This site on a class I SAM-dependent methyltransferase, from a candidate division KSB1 bacterium, poses a mixed chemical problem. It presents a β-strand with backbone groups available for hydrogen bonding, hydrophobic side chains that invite cover, and charged residues nearby. A 72-residue minibinder has to accommodate all of these at once.

Target sequence, possibly one domain of the protein: MVHALREAHRVLKPAGLLIDLRPSAAHRQVGILCAGRCQPLGTVHRNIDDVRAANRAVARIVRAGLFKIEWRVRFDCNRIMDTPAEFQDWWDEFAHKQLDDSILRNIDDALQSNREEKKIFVTTPLVLRSLRKGEEAGLAKIS

Starting binder: MSDNYKEFILRLEQPDGFLDIPIKISREAIEKGNEIVIILRSPFEGFAKGIERFAERLRAAGIEVRLIREER

Computed backbone of the complex, before any changes:
Amino acid sequence: MVHALREAHRVLKPAGLLIDLRPSAAHRQVGILCAGRCQPLGTVHRNIDDVRAANRAVARIVRAGLFKIEWRVRFDCNRIMDTPAEFQDWWDEFAHKQLDDSILRNIDDALQSNREEKKIFVTTPLVLRSLRKGEEAGLAKIS
Amino acid sequence: MSDNYKEFILRLEQPDGFLDIPIKISREAIEKGNEIVIILRSPFEGFAKGIERFAERLRAAGIEVRLIREER
């Protein structure tokens, strides 16, 4: 994160704009998508150390006067998976944290109620920030 | 009302449609010909098309855009 922010600051002109898109620290929502309807099943909690580090890096460069946050917006991105095994594989690669057994059980139960094709639906909260590079203020250098 | 901003739509593909995110870019930055840098985290590879189309739209408006990928 710090390297990417420094690179952005180096290449931007004064008053240039940095747009930063990354995960928020909020919990992910899990549900079942069936016939265009999403039924919520609960939330899952990943390790957020990287999100905390990124938030601190942004805070440092703002305090140093290198950037100013002009606005931010939060939104969700969605992921669809077919099977509990696919969901578990995704979680194992991504979260570095054990799943709550109740979520897995709820997924299994929902997928085994027969009938229509059902899919696992995961909503990941994201944040997008707009950061303005400072004008030629020689007082706020990071070396 | 803010006449200080021009609004551009970032459109991201979703499994069940599109997500449209309004992004405000200051008219000052546009008038100065300032470069916009977009930082992408690796987990968002599925957004690459939407981000690239957004960058092309900004470039068509005369804005220089650079994409920086962050791996973590």
């Amino acid at each position: 994160m710090v390297h990417a922010l420094r690179e952005a600051h180096r290449v931007l002109k004064p008053a240039g704009l940095l747009i930063d898109l990354r995960p928020s620290a909020a919990h992910r929502q899990v549900g079942i998508l069936c016939a265009g309807r999403c039924q919520p099943l609960g939330t899952v909690h990943r390790n957020i150390d990287d999100v905390r580090a990124a938030n601190r890096a942004v805070a440092r460069i703002v305090r140093a006067g290198l950037f100013k946050i002009e606005w931010r917006v939060r939104f969700d991105c969605n992921r669809i998976m077919d099977t509990p095994a696919e969901f578990q594989d995704w979680w194992d690669e991504f979260a570095h944290k054990q799943l709550d057994d109740s979520i897995l059980r709820n997924i299994d139960d929902a997928l085994q109620s027969n009938r229509e094709e059902k899919k696992i639906f995961v909503t990941t909260p994201l944040v997008l920030r707009s950061l303005r590079k400072g004008e030629e203020a020689g007082l706020a250098k990071i070396s | 009302m803010s006449d200080n901003y021009k609004e551009f739509i970032l459109r991201l593909e979703q499994p069940d449609g599109f997500l449209d995110i309004p992004i405000k870019i200051s008219r000052e930055a546009i008038e100065k010909g300032n470069e916009i840098v977009i930082i992408l985290r690796s987990p968002f590879e599925g957004f690459a098309k939407g981000i690239e189309r957004f960058a092309e739209r900004l470039r068509a408006a005369g804005i220089e855009v650079r994409l920086i990928r962050e791996e973590r």

All structures here are computed models, and all binding outcomes are predictions drawn from them rather than measurements. Each mutant is made from the current lead and compared with it. Changes are always to the binder.

## Mutant 1

Q: Loop residue Asp16 has no steady contact, while Arg66 on strand 4 rests against target Val11. Is D16N with R66M a gain or a loss?

A: Seemingly a wash in predicted binding, so the starting design remains the lead. Asn16 grazes target Ile80, and Met66 still covers Val11, a contact that probably needs only an aliphatic chain.

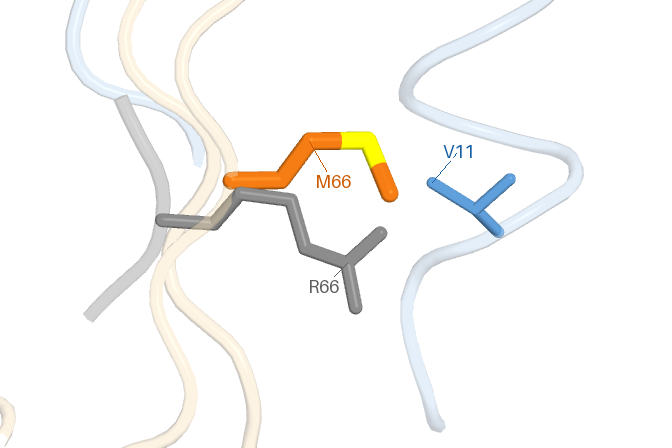
R66M beside target Val11, with the old side chain gray, the new one orange and target residues blue. Dashes in these pictures mark polar contacts in a single prediction; the description keeps to bonds found in a majority of the models.

## Mutant 2

Q: Ile36 on strand 3 packs against target Leu17 and Ile19. What verdict would you give I36S?

A: Favourable; predicted binding goes up, and this becomes the current lead. Ser36 lies against target Lys13, hydrogen-bonds to its backbone and pairs main chain to main chain with target Leu17. Binder Phe54 now covers target Ile19, and binder Ile21 reaches target Trp71. The strand appears to slip by one residue, with binder Ile38 taking over the pairing held by Val37. A small polar side chain may suit this register by satisfying the target loop's backbone.

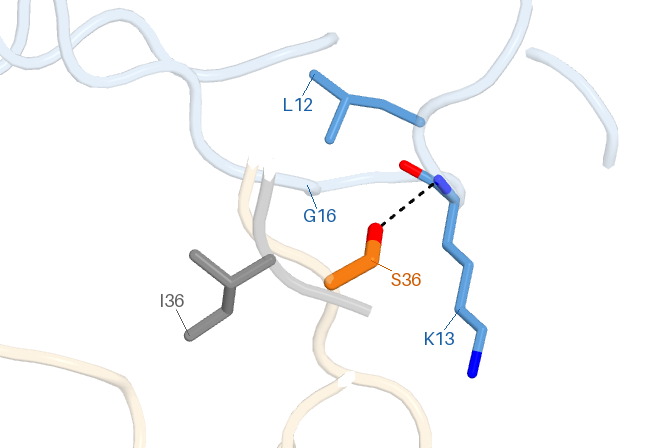
I36S, with the designs superimposed, near target Leu12, Lys13 and Gly16.

## Mutant 3

Q: Glu70 on strand 4 touches target Met1 and forms a salt bridge with target Arg22. Does binding go down after E70L?

A: No, it is predicted to stay level, and the lead stands. Leu70 only brushes target Met1, Ala4 and Arg22, while binder Arg72 meets target Asp50. The salt bridge may be worth little because water competes for such charges.

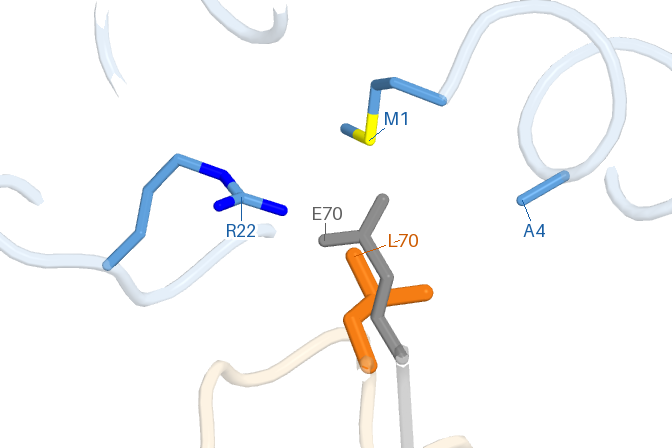
E70L near target Met1, Ala4 and Arg22.

## Mutant 4

Q: Leu12 on strand 1 packs against target Phe75. Loop residue Glu45 forms a salt bridge with target Arg79 and a hydrogen bond with Trp90, and Arg66 grazes target Val11. Do L12G, E45L and R66D add up to a gain or a loss?

A: A predicted loss, so they are dropped. Leu45 finds target Leu21 and Leu126, but Gly12 and Asp66 make no lasting contact. Glycine removes the packing on Phe75 and tends to destabilize strands, making it a plausible cause, though not an isolated one.

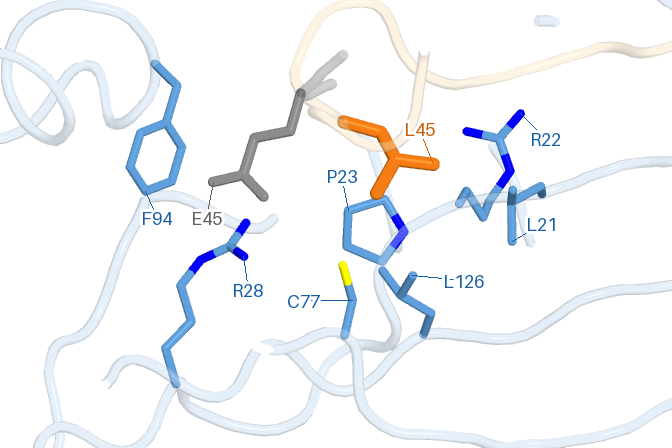
E45L among target Leu21, Arg22, Phe94 and Leu126.

## Mutant 5

Q: In the binder's loops, Pro15 rests on target Asn78 and Ile80, and Glu35 forms a salt bridge with target Arg132. What is your verdict on P15D with E35M?

A: Favourable; computed binding rises, and both enter the current lead. Asp15 lies against target Arg79 and Ile80 and hydrogen-bonds to the Ile80 backbone. Met35 packs on target Leu17, and binder Asn34 gains a backbone bond with target Ala15. Freeing a loop from proline or adding hydrophobic contact could each help, so neither change can claim the credit.

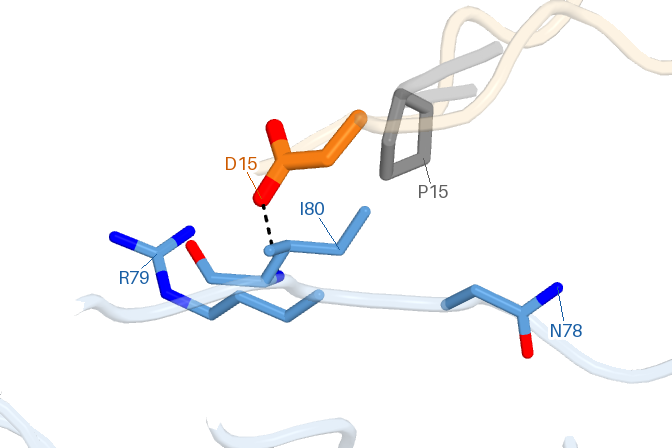
P15D beside target Asn78, Arg79 and Ile80.

## Mutant 6

Q: Loop residue Gly33 hydrogen-bonds through its backbone to target Lys13. Leu40 on strand 3 pairs with target Ile19 and Leu21 and touches Asp20. Does binding fall with G33E and L40H?

A: No, it holds level in the prediction, and neither is kept. The backbone bonds survive, and His40 adds a hydrogen bond to target Asp20. These positions seem to work chiefly through the main chain.

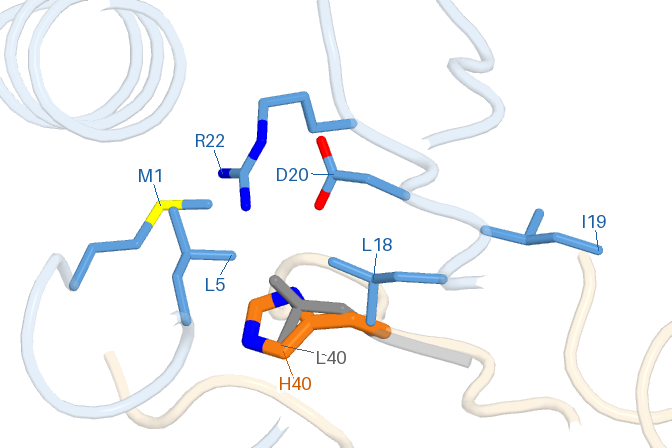
L40H near target Leu18, Ile19, Asp20 and Arg22.

## Mutant 7

Q: Loop residue Asn34 makes a backbone bond with target Ala15. On strand 3, Ile38 packs on target Ala8, Leu12 and Leu18 and pairs with Leu17 and Ile19, while Leu40 continues the pairing. Are N34S, I38E and L40N a gain or a loss?

A: Seemingly neither in the model, so the lead is unchanged. Ser34 and Glu38 keep their backbone bonds, though Glu38 loses target Leu12. Asn40 gives up pairing with target Leu21 but hydrogen-bonds to Asp20. Glutamate's methylene groups may supply enough packing to stand in for isoleucine.

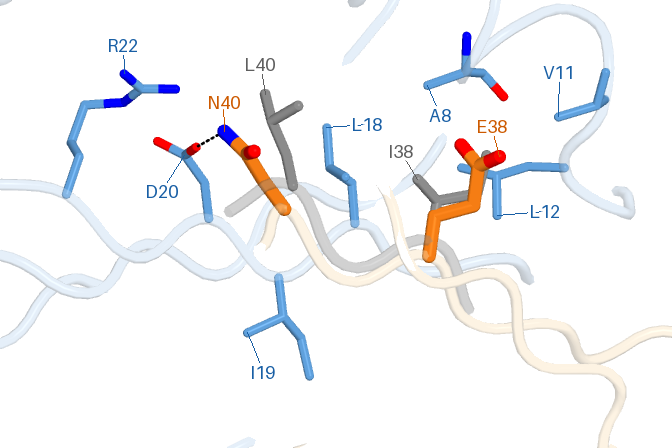
I38E and L40N near target Ala8, Leu12, Leu18 and Asp20.

## Mutant 8

Q: Asp15 contacts target Arg79 and Ile80, and Leu40 touches target Asp20. Loop residue Ser42 pairs with target Leu21 and rests on Arg22. How would you judge D15V, L40F and S42Q?

A: Neutral; predicted binding is flat, and none is adopted. Phe40 spreads across target Met1, Ala4, Leu5, Leu18 and Asp20. Val15 touches Ile80 without a hydrogen bond, and Gln42 trades its pairing for contact with target Pro23. Added packing may offset the lost bonds.

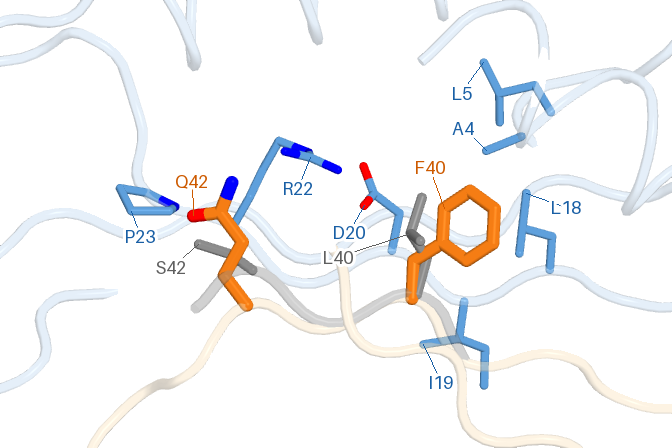
L40F and S42Q near target Ala4, Leu5, Leu18 and Pro23.

## Mutant 9

Q: Gly33 reaches target Lys13 with a backbone hydrogen bond. Does G33A lower binding?

A: No, the prediction stays level, as does the choice of lead. Ala33 keeps the bond, as glutamate does, suggesting that this loop position does not need glycine's flexibility.

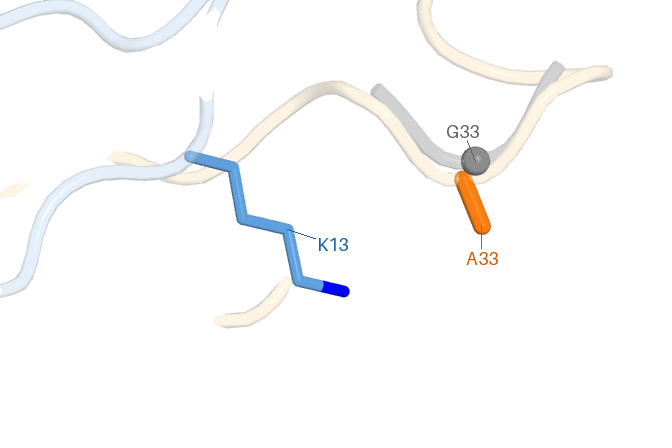
G33A beside target Lys13.

## Mutant 10

Q: Leu10 on strand 1 grazes target Leu128, Ile21 on strand 2 packs on target Phe75 and Leu128, and Asn34 bonds to target Ala15. Are L10E, I21V and N34S a gain or a loss?

A: A large predicted loss, and all are discarded. The binder shifts on the target. Glu10 has no steady partner, Val21 keeps only Phe75, Ser34 loses its backbone bond, and binder Leu12 leaves Phe75. Since N34S is tolerated in mutant 7, suspicion falls on the added charge and the shortened side chain near the hydrophobic patch.

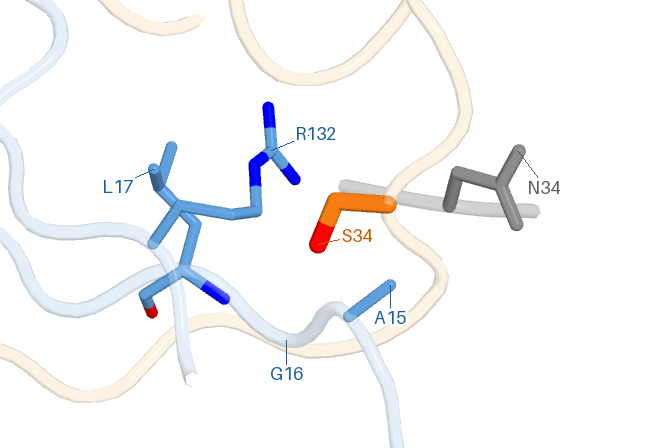
N34S, with the designs superimposed, near target Ala15, Gly16, Leu17 and Arg132.

## Mutant 11

Q: Pro22 on strand 2 has no steady target contact, and Phe54 on helix 2 packs against target Ile19. What verdict do P22M and F54H earn?

A: Strongly unfavourable; predicted binding drops sharply, and the lead stands. The model finds no reliable placement for the binder, so no new contacts can be read. Histidine may be too polar to cover Ile19, or replacing proline may disturb the binder's shape.

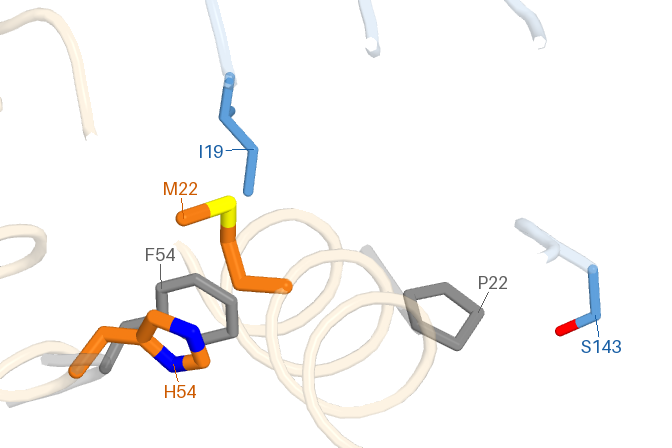
P22M and F54H, with the designs superimposed, alongside target Ile19 and Ser143.

## Mutant 12

Q: Lys24 on strand 2 has no lasting partner. Leu40 and Ser42 pair with the target strand and touch its Asp20 and Arg22, respectively. Does binding decline with K24A, L40K and S42I?

A: No, computed binding stays level, and none is retained. Ala24 remains out of contact. Lys40 keeps the pairing but forms no salt bridge with Asp20, while Ile42 exchanges its backbone bond for packing on target Arg22 and Pro23. This end of the strand appears permissive.

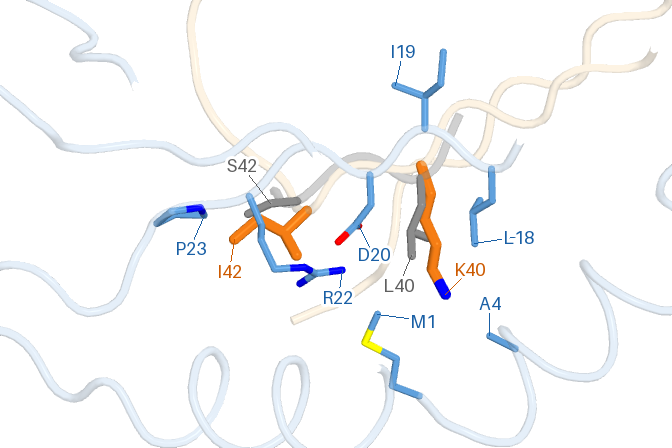
L40K and S42I near target Asp20, Arg22 and Pro23.

## Mutant 13

Q: Lys6 on strand 1 makes no steady contact, Asn34 bonds to target Ala15, and Glu70 pairs its charge with target Arg22. Would you call K6R, N34E and E70L a gain or a loss?

A: Another predicted wash, leaving the lead in place. Arg6 finds no partner, Glu34 keeps the backbone bond, and Leu70 only skims the target. The Arg22 salt bridge again looks dispensable.

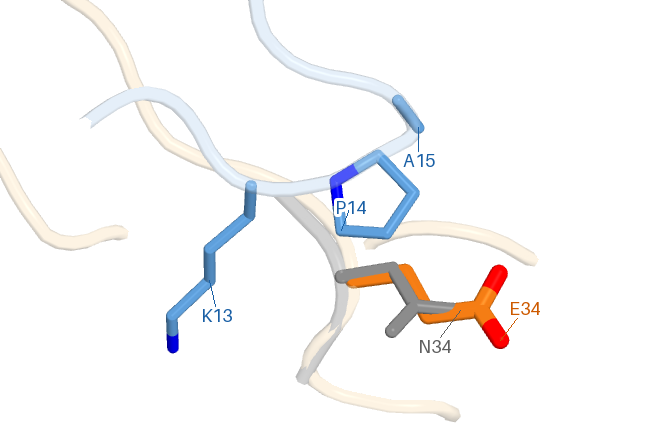
N34E near target Lys13, Pro14 and Ala15.

## Mutant 14

Q: Asp15 contacts target Arg79 and Ile80, loop residue Phe44 packs on target Pro23, Thr124 and Leu126, and Arg66 rests on target Val11. What is the verdict on D15E, F44I and R66A?

A: Neutral; modelled binding is flat, and the changes are set aside. Glu15 preserves the hydrogen bond to the Ile80 backbone, and Ala66 loses contact. Ile44 packs on target Leu21, Arg22, Pro23 and Leu126, suggesting that this patch accepts a hydrophobic group without a ring.

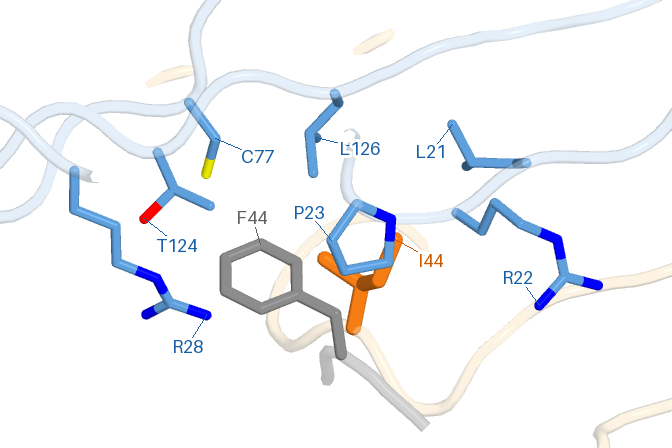
F44I among target Leu21, Arg22, Pro23 and Leu126.

## Mutant 15

Q: On strand 2, Ile23 packs against target Ile19 and Trp71, while Ser26 has no steady contact. Arg72, at the binder's end, brushes target His96. Do I23Q, S26P and R72L reduce binding?

A: No, it is expected to stay level, and the lead holds. Gln23 keeps Ile19 and hydrogen-bonds to target Ser130, perhaps compensating for the loss of Trp71. Pro26 grazes target Arg132, and Leu72 has no lasting partner.

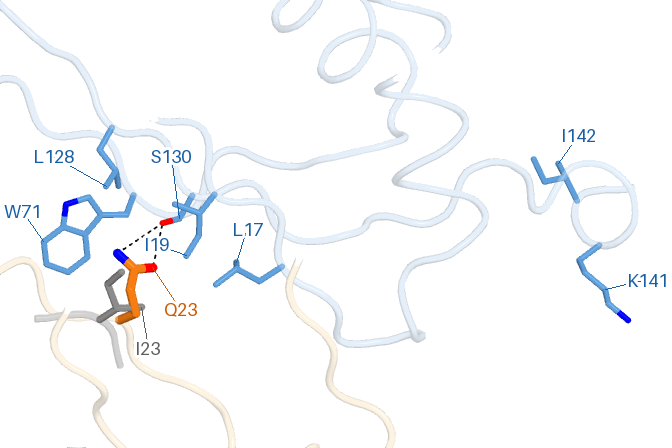
I23Q near target Ile19, Trp71 and Ser130.

## Mutant 16

Q: On strand 3, Ile38 packs on target Ala8, Leu12 and Leu18, and Arg41 grazes target Leu21. Ser42 pairs with that leucine and touches target Arg22. Are I38V, R41V and S42G a gain or a loss?

A: A predicted gain, and all three join the current lead. Val38 and Val41 make the same contacts as their predecessors, and Gly42 keeps the pairing while releasing Arg22. Elsewhere, binder Gln14 engages target Asn78, and binder Ile21 moves from target Leu128 to Trp71. The contacts do not clearly explain the gain. Valine's preference for strands may contribute, but no change is tested alone.

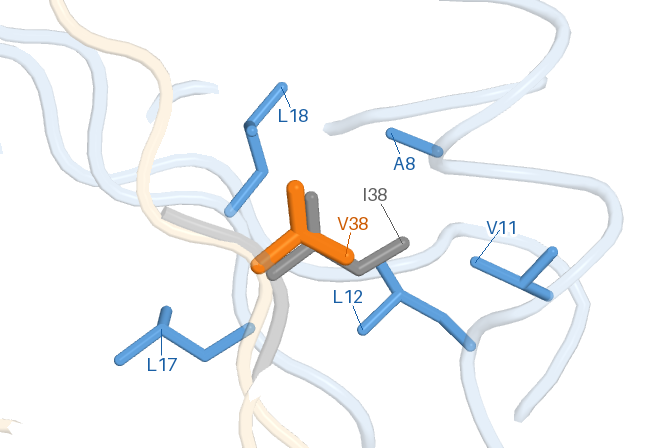
I38V among target Ala8, Leu12 and Leu18.

## Mutant 17

Q: Asp15 bonds to the backbone of target Ile80, and Met35 rests on target Ala15. Glu45 forms a salt bridge with target Arg79 but lies near the like-charged Glu93. How do you rate D15V, M35Q and E45F?

A: Neutral; predicted binding is flat, so none carries forward. Val15 packs on target Ile80 and Phe121, Gln35 makes only glancing contacts, and Phe45 lies against target Arg79 and Phe94. Nonpolar contacts may be replacing polar ones of similar value.

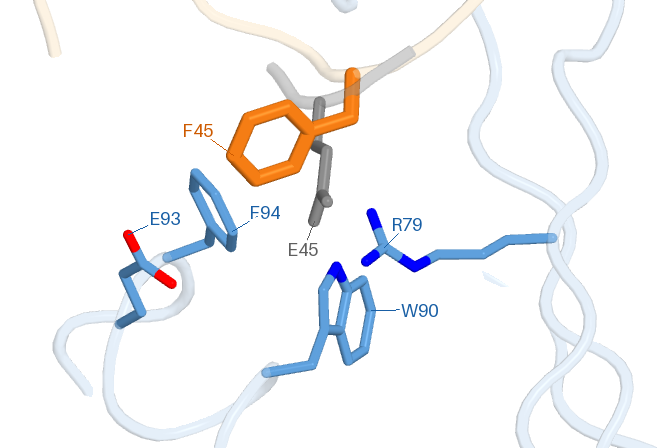
E45F near target Arg79, Trp90, Glu93 and Phe94.

## Mutant 18

Q: Glu45 is attracted by target Arg79 and repelled by target Glu93. Does binding go down with E45P alone?

A: No, it stays level in the model, and the lead is kept. Pro45 packs on target Phe94. Attraction and repulsion disappear together, which may explain the small net effect.

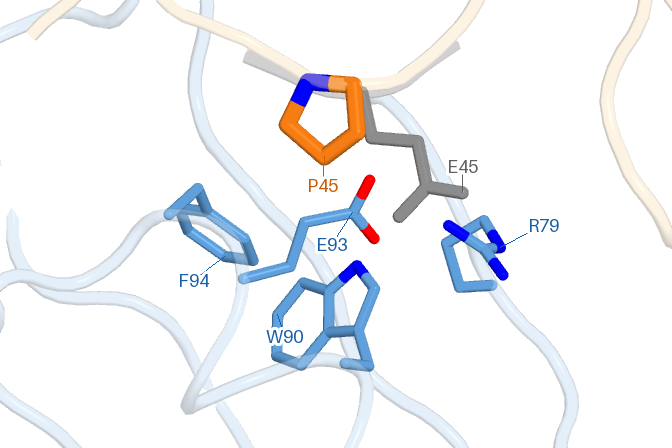
E45P near target Arg79, Glu93 and Phe94.

## Mutant 19

Q: Gln14 on strand 1 hydrogen-bonds to the backbone of target Asn78. Val38 packs on target Ala8, Leu12 and Leu18, and Phe44 on target Leu21, Arg22, Pro23 and Leu126. Are Q14H, V38W and F44W a gain or a loss?

A: Seemingly neither, by prediction, and they are not adopted. His14 touches target Cys77 and Asn78 without the hydrogen bond. Trp38 extends to target Glu7 and Val11, and Trp44 shifts toward Cys77 and Thr124. Binder Ile21 and Leu40 lose contacts, so the extra bulk may simply redistribute the packing.

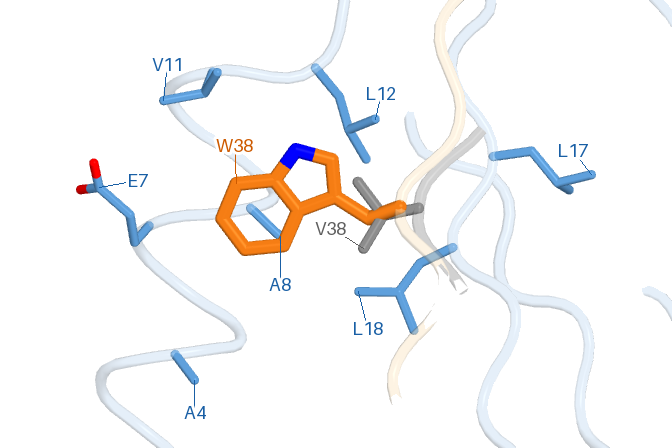
V38W near target Glu7, Ala8, Val11, Leu12 and Leu18.

## What this target wants

The best design overall is mutant 16, which carries P15D, E35M, I36S, I38V, R41V and S42G. It has a confidently modelled interface and is predicted to bind far better than the start.

Final binder: MSDNYKEFILRLEQDDGFLDIPIKISREAIEKGNMSVVILVGPFEGFAKGIERFAERLRAAGIEVRLIREER

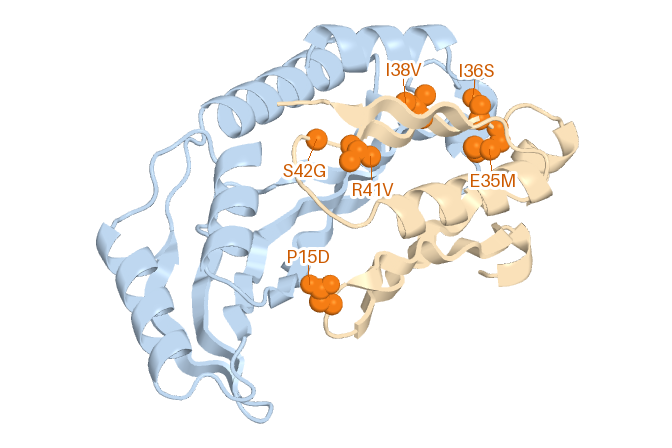
The final complex, with the target pale blue, the binder pale orange and side chains that differ from the start shown as orange spheres.

The predictions favor a binder strand whose backbone, at positions 36, 38, 40 and 42, pairs with target Leu17, Ile19 and Leu21. Serine at 36, bonding to the backbone of target Lys13, is the only change shown to help by itself. Valine suffices at 38, and positions 33 and 40 accept varied side chains.

Beside this strand, the models favor hydrophobic cover: binder Leu12, Leu19 and Ile21 on target Phe75, binder Phe54 on target Ile19, and binder Phe44 and Phe47 around target Leu126. Position 44 also accepts isoleucine or tryptophan. Binder residues 14 to 16 add hydrogen bonds to target Asn78 and Ile80, although those from 14 and 15 appear replaceable, as do the salt bridges from binder Glu45 and Glu70.

Extra bulk at the edges brings no predicted gain. The main thing to avoid is shrinking, or making polar, the binder's hydrophobic residues at 10, 12, 21 and 54. Every predicted loss includes such a change, though always in company with others.